The target was an N-acetyltransferase from Bacillota.

Target sequence: MNHTVHIRSVKPGDAPQLAHIQTESWKAAFREIIPAGILSEYTDPEPVTRMYEHLLTHGSAHGYILELDGAPHGIAWWDAAREPDMAGTAELICIHSLSAHWHQGYGKLLLEKVLRDVKSAGYPSILLWVFDANLPAIRFYQSLGFTASGRKRPSFGSVEEMYTKAL

Starting minibinder: MSDEEKREEIRRLIRKAKRIIEGGLPIYWLLFYFLMRKIERNPDLEKAIEVLKEDLEFLEEEVERRKKKKE

Folding the sequences together gives this model.
């Protein structure tokens, strides 16, 4: 790694950079997974910025920005799992980064920070949803100890599977 | 309002927000997680109702923005 890495909590004012990372990451990662019409509709940064502005002033969530040499590069979010039958489990809601520095270990650093924080918060396990067709992301999660649960859901015109990890 | 009436109002507001998000605004999925936490984080039922109403107002404005963008 040739960059200074800093991971920090999201703060008020971060909404534009959170939206930018999310929408660019979606376009790069999901181009061949999510139908193009759906993808273009959900990668408009304006409504995503408004969502993040509302979140940062009205809610508490576990949001992170990974910076490379002071520039925003990656984001992650987690909270308690939304699924009623998964009470007591945490959920990695998303992890996204700009494609320019993919495969250089920065995603691993960010996810490891999240996993430490989730464990410190008292959760015995964590789940995530990943598109079945996103083999690079699946391999990434498996390398960090996540395993397939077999539980699937329709998502954005495609299919996701739940993966879980004991902490 | 009685505490039981406040709890019923909270359930009503959560159901309404959930329908909006699931029915047409899935891009706001992160806000859905916060809805599930409102009661846990606001033991004052009146405060929880106030915050949920702010979330609903935001969602309704976003529905209107999407309608106008498509016109």
């Amino acid at each position: 790694m040739n960059h200074t890495v800093h991971i920090r909590s999201v703060k008020p004012g971060d909404a534009p950079q959170l939206a930018h990372i999310q929408t660019e990451s979606w376009k790069a990662a999901f181009r061949e997974i999510i139908p193009a019409g759906i993808l273009s509709e959900y990668t408009d940064p304006e409504p995503v910025t408004r969502m993040y502005e509302h979140l940062l002033t009205h809610g508490s969530a576990h949001g992170y920005i990974l910076e490379l040499d002071g520039a925003p590069h990656g984001i992650a979010w987690w909270d308690a799992a939304r699924e009623p039958d998964m009470a007591g489990t945490a959920e990695l809601i998303c992890i996204h980064s700009l494609s320019a520095h993919w495969h250089q270990g920065y995603g691993k650093l960010l996810l490891e920070k999240v996993l430490r924080d989730v464990k410190s918060a008292g959760y015995p396990s964590i789940l995530l949803w990943v598109f079945d067709a996103n083999l690079p992301a699946i391999r990434f999660y498996q390398s960090l100890g996540f395993t397939a649960s077999g539980r699937k859901r329709p998502s954005f015109g495609s299919v996701e599977e739940m993966y879980t990890k004991a902490l | 309002m009685s505490d039981e009436e406040k709890r019923e109002e909270i359930r009503r507001l959560i159901r309404k927000a959930k329908r909006i998000i699931e029915g047409g605004l899935p891009i706001y999925w992160l806000l859905f997680y916060f809805l599930m936490r409102k009661i846990e984080r606001n033991p004052d039922l009146e405060k929880a109702i106030e915050v949920l109403k702010e979330d609903l107002e935001f969602l309704e404005e976003e529905v209107e923005r999407r309608k106008k963008k498509k016109e």

All structures and effects on binding described here were computed, not measured.

In the first trial, the Y28I+Y33W variant was predicted to hold the target more weakly than the starting design, which remained the baseline. The binder's loop residue Tyr28 had rested against target Met51, while Tyr33 in helix 2 had touched target Ile93 and hydrogen-bonded to Arg82 and Glu91. Neither replacement kept a steady contact and the binder shifted, but the two mutations' effects could not be separated.

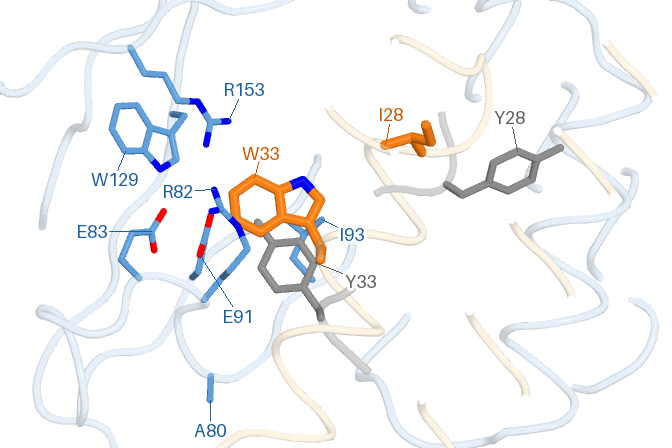
Y28I+Y33W, with old side chains in gray, new ones in orange and target residues, including Arg82, Glu91 and Ile93, in blue. Here and below, any dashes link polar atoms that lie close in one sampled model; the discussion ignores those that don't recur across predictions.

Introducing I20L left predicted affinity about the same, and the mutation was not kept. Although the pose shifted and some contacts were exchanged elsewhere, neither side chain at this helix 1 position engaged the target.

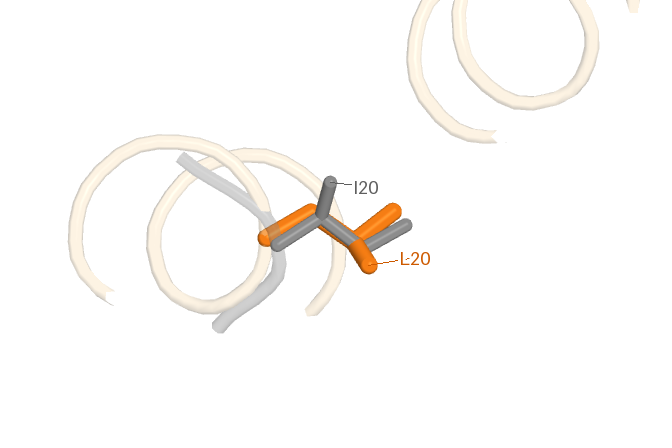
I20L, with no target residue near enough to draw.

The computed effect of F32Y was roughly neutral, so the baseline stood. Phe32 in binder helix 2 had leaned on target Arg82; tyrosine gave up this apparently dispensable contact.

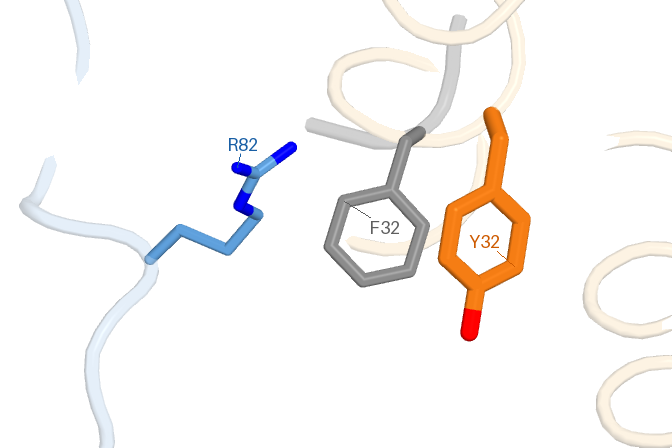
F32Y beside target Arg82.

As for F58N, it greatly weakened predicted affinity and was discarded. Phe58 in binder helix 3 had lain against target Arg50, Met51 and His54, and with asparagine the complex could not be modelled reliably. A small polar amide probably could not replace the ring's broad nonpolar surface.

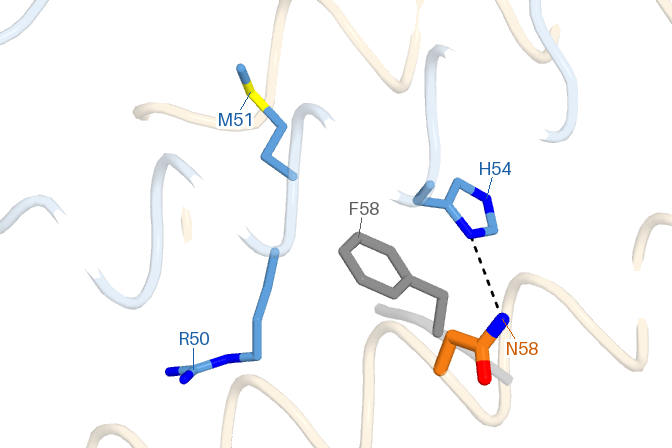
F58N with target Arg50, Met51 and His54.

The I27V variant showed essentially unchanged predicted binding and was not adopted. In the binder's loop, isoleucine had reached target Tyr42 and Val48, whereas valine, one carbon smaller, reached only Tyr42.

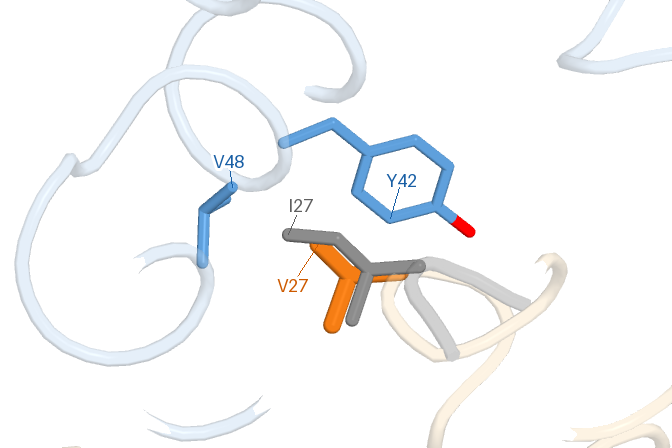
I27V with target Tyr42 and Val48.

With E62R+R66P, the modelled association was far weaker than in the baseline, and the pair was dropped. In binder helix 3, Glu62 had formed a salt bridge with target Arg50, and Arg66 another with target Glu41. The variant could not be placed with confidence; charge reversal, loss of the second bridge and proline's distortion of helices were all possible causes.

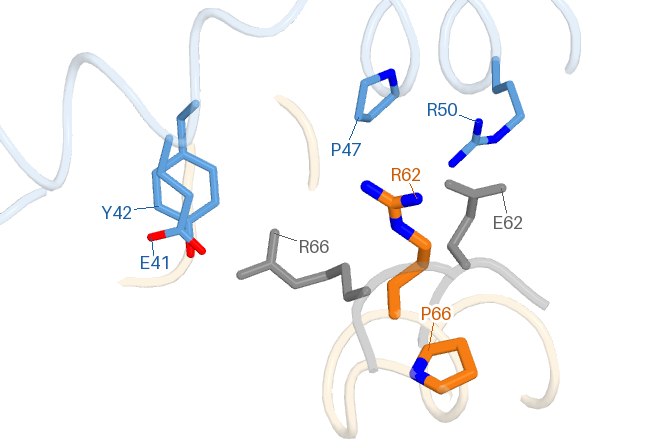
E62R+R66P with target Glu41, Tyr42, Pro47 and Arg50.

Introducing R41H roughly preserved predicted affinity, leaving the baseline in place. Arg41 in binder helix 2 had hydrogen-bonded to target Ser60 and paired with Asp79, while histidine only grazed target Ala80. Those polar links seemed to add little, perhaps because water competes for such groups.

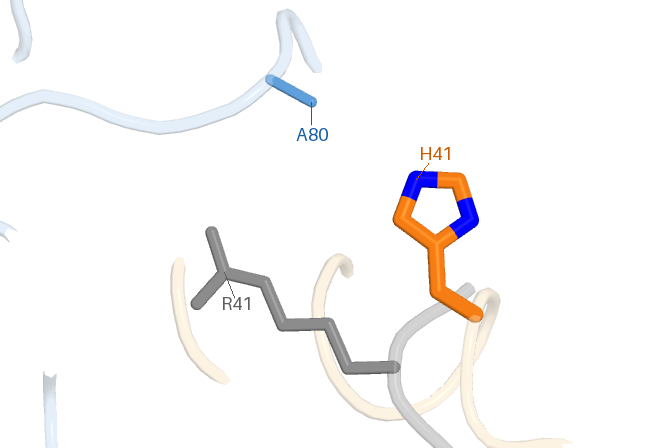
R41H near target Ala80, with the old binder superimposed on the new pose.

The predicted effect of P26I was strongly negative, and it was rejected. The binder's loop residue Pro26 had nestled against target Tyr42 and Phe156, but isoleucine yielded no dependable binding arrangement. Its bulky, branched side chain may have crowded the site or altered the loop's bend.

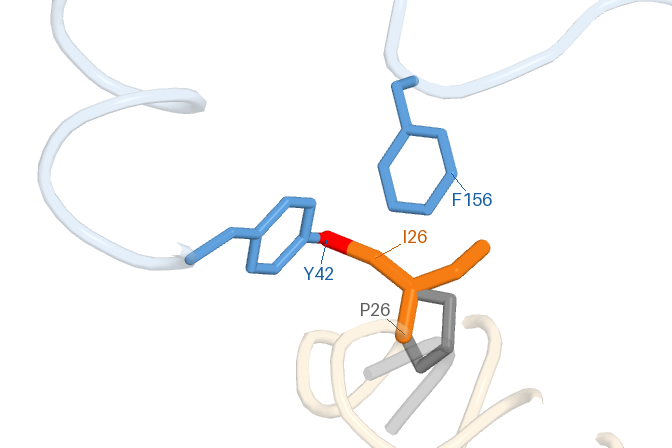
P26I with target Tyr42 and Phe156.

As for Y33E+E40Q, the pair improved predicted affinity and became the baseline. In binder helix 2, Glu33 exchanged tyrosine's hydrogen bonds for a salt bridge with target Arg82, despite lying near the target's negative Glu91. Gln40 touched target Arg82 and hydrogen-bonded to its backbone, where Glu40 had made no lasting contact. Binder Arg37 also gained a backbone hydrogen bond with target Ala80 and a salt bridge with Glu91, possibly offsetting the repulsion between the acids. Neither mutation could be credited alone.

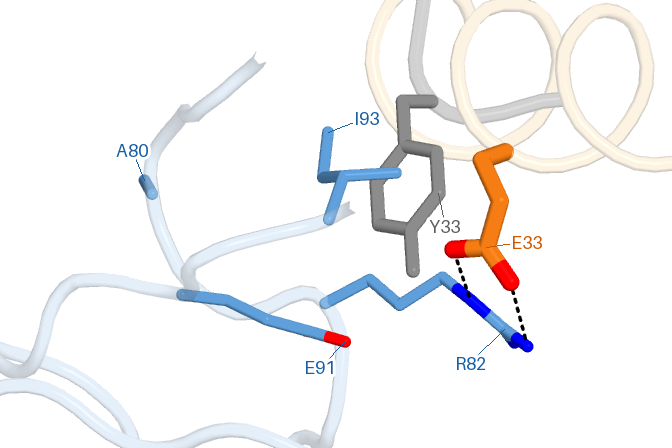
Y33E with target Ala80, Arg82, Glu91 and Ile93.

The P26G variant showed improved predicted binding and was carried forward. Glycine only brushed target Tyr42 and lost proline's contact with Phe156, while binder Glu54 gained a contact with target His58. The contacts did not readily explain the gain. Given the isoleucine result, the loop may have benefited from less bulk or more backbone freedom.

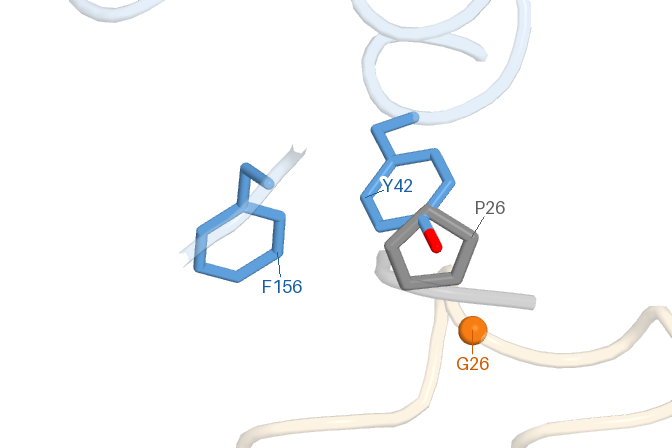
P26G with target Tyr42 and Phe156.

In the Y28F variant, the predicted hold on the target was weaker than in the baseline, so tyrosine stayed. Both rings lay against target Pro47 and Met51, although binder Lys38 lost its hydrogen bond to the backbone of target His58. The loop tyrosine's hydroxyl appeared to matter, for reasons its own contacts did not reveal.

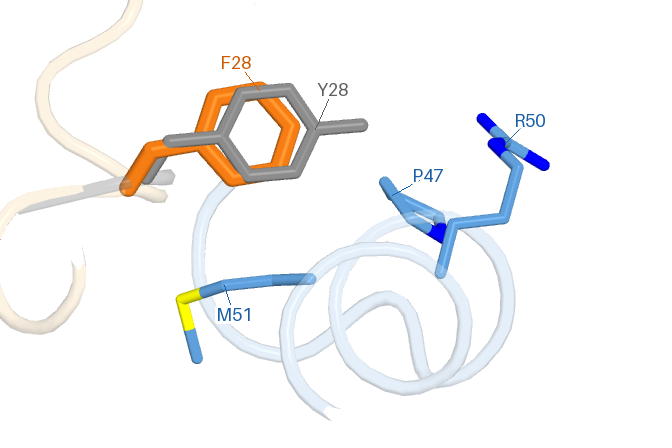
Y28F with target Pro47, Arg50 and Met51.

Introducing F34I sharply lowered predicted affinity, and it was set aside. Phe34 in binder helix 2 had fitted among target Leu55, Ala61, Trp77 and Ile93, and isoleucine no longer reached Ile93. This hydrophobic patch probably needed the length and flat shape of the ring.

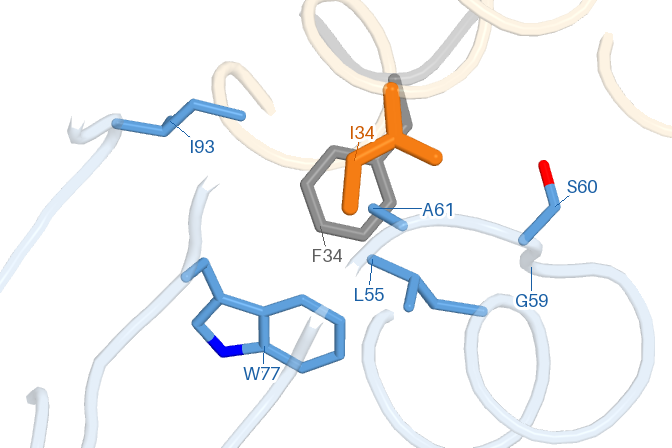
F34I with target Leu55, Ala61, Trp77 and Ile93.

The modelled effect of A48L was about neutral, and alanine was retained. Neither residue at this position in binder helix 3 made steady contact with the target, and contacts gained elsewhere brought no evident benefit.

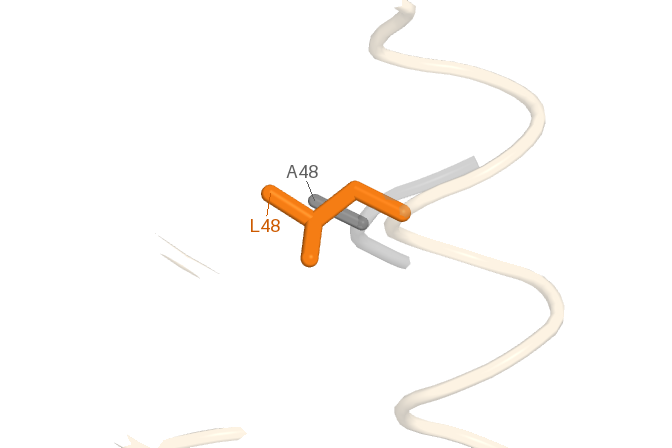
A48L, with no target residue within drawing range.

As for Y28F+F34I, the combination greatly weakened predicted affinity and was not kept. Binder Phe28 still met target Pro47 and Met51, and binder Ile34 again fell short of target Ile93. Each mutation had been unfavorable alone, and neither rescued the other.

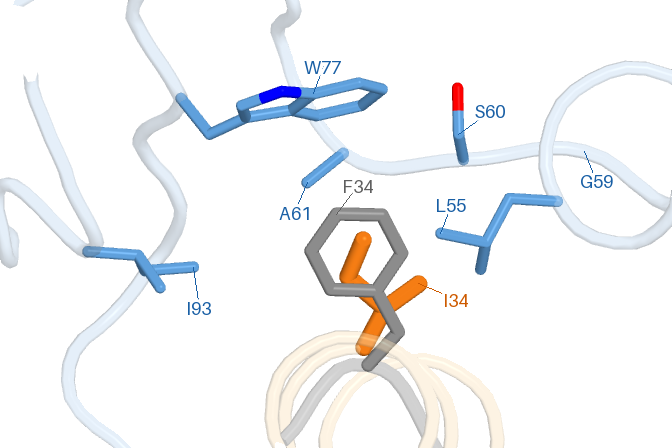
F34I in the double variant, with target Leu55, Ala61, Trp77 and Ile93.

The M36E variant showed much reduced predicted binding and was discarded. Met36 in binder helix 2 had lain along target Arg82, but glutamate scarcely reached that residue and formed no salt bridge. Binder Leu31 also lost contact with target Met51 and Leu55. Methionine's flexible nonpolar chain may have suited this spot better than another acid near binder Glu33.

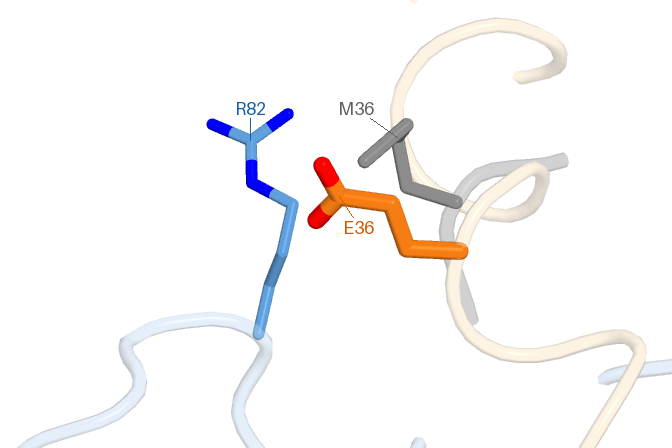
M36E beside target Arg82.

With E62R alone, the computed association was far weaker than in the baseline, which was kept. Arginine in binder helix 3 replaced the salt bridge to target Arg50 with one to Glu46, yet still lay against the positive Arg50. Binder Arg65 also lost touch with that residue. The new bridge apparently could not compensate for reversing the charge beside Arg50.

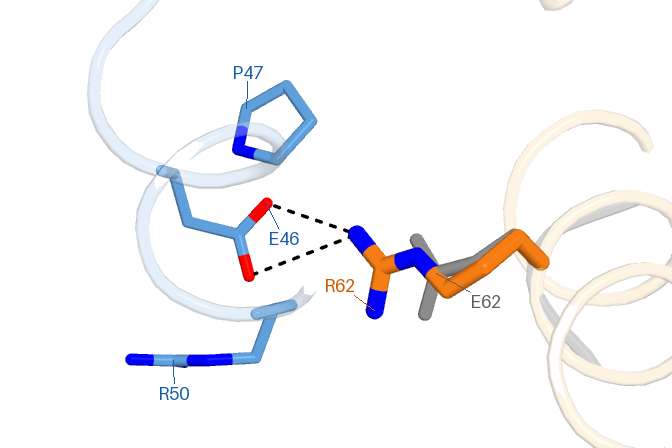
E62R with target Glu46, Pro47 and Arg50.

Introducing I27H raised predicted affinity and gave a new baseline. Histidine kept isoleucine's contacts with target Tyr42, Pro47 and Val48, and its backbone gained a hydrogen bond to target Gln22. New hydrogen bonds also joined the backbone of binder Gly26 to target Tyr42, and binder Tyr28 to the backbone of target Pro47. The flat ring probably helped seat the loop so that these polar groups found partners.

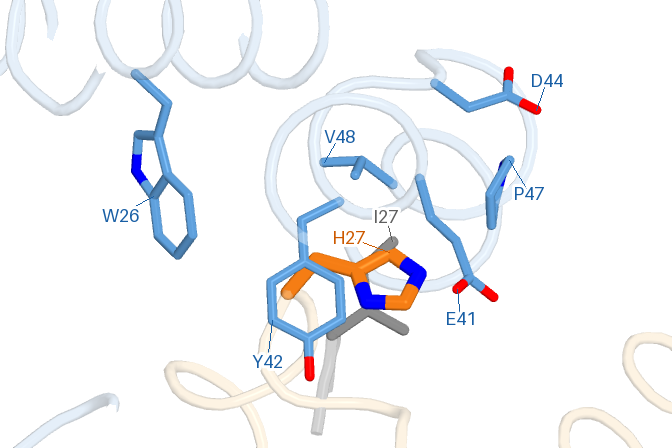
I27H with target residues including Tyr42, Pro47 and Val48.

The predicted effect of R37N was strongly negative, and arginine stayed. Arg37 in binder helix 2 had stretched across target Asp79, Arg82 and Ile93 and paired with Glu91. Asparagine kept only the Asp79 contact and the hydrogen bond to the backbone of target Ala80, suggesting that arginine's reach and charge mattered.

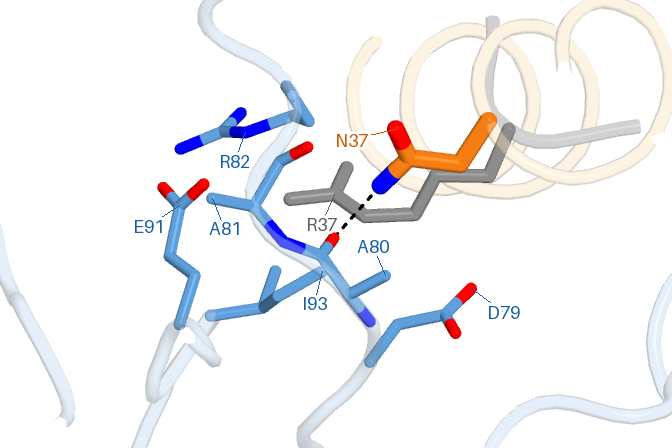
R37N with target Asp79, Ala80, Arg82, Glu91 and Ile93.

The best design carried P26G+I27H+Y33E+E40Q. Its interface was modelled with confidence, and it was predicted to bind far better than the starting design.

Final sequence: MSDEEKREEIRRLIRKAKRIIEGGLGHYWLLFEFLMRKIQRNPDLEKAIEVLKEDLEFLEEEVERRKKKKE

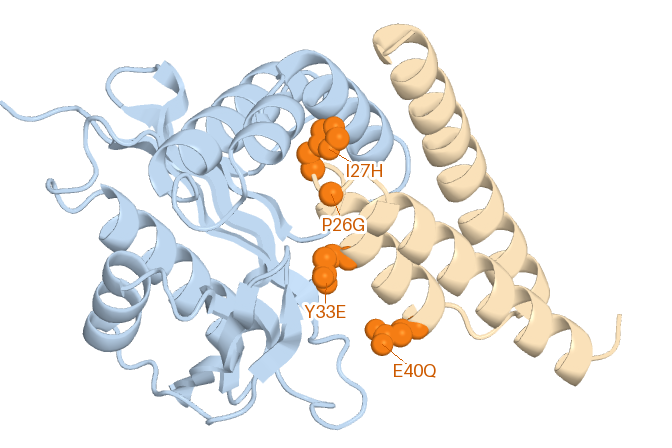
The whole final complex, with the target in pale blue, the binder in pale orange and the mutated side chains as orange spheres.

For this target, the predictions favored a nonpolar center with aromatic rings at binder positions 34 and 58, facing the target's Leu55 and Trp77 patch and its Met51 and His54 patch, respectively. Binder Trp29, Leu30 and Leu31 extended this surface but were never varied. In the binder's loop, the preferred residues were a small Gly26, then His27 and a hydroxyl-bearing Tyr28.

Around that center, the predictions favored matched charges: binder Arg37 opposite target Glu91, binder Glu62 opposite target Arg50, and the binder's Glu33 and Gln40, tested only together, joining nonpolar Met36 around target Arg82. They disfavored branched bulk at binder position 26, loss of the hydroxyl at 28 or the ring at 34 or 58, an acid at 36, a short neutral side chain at 37 and a positive charge at 62.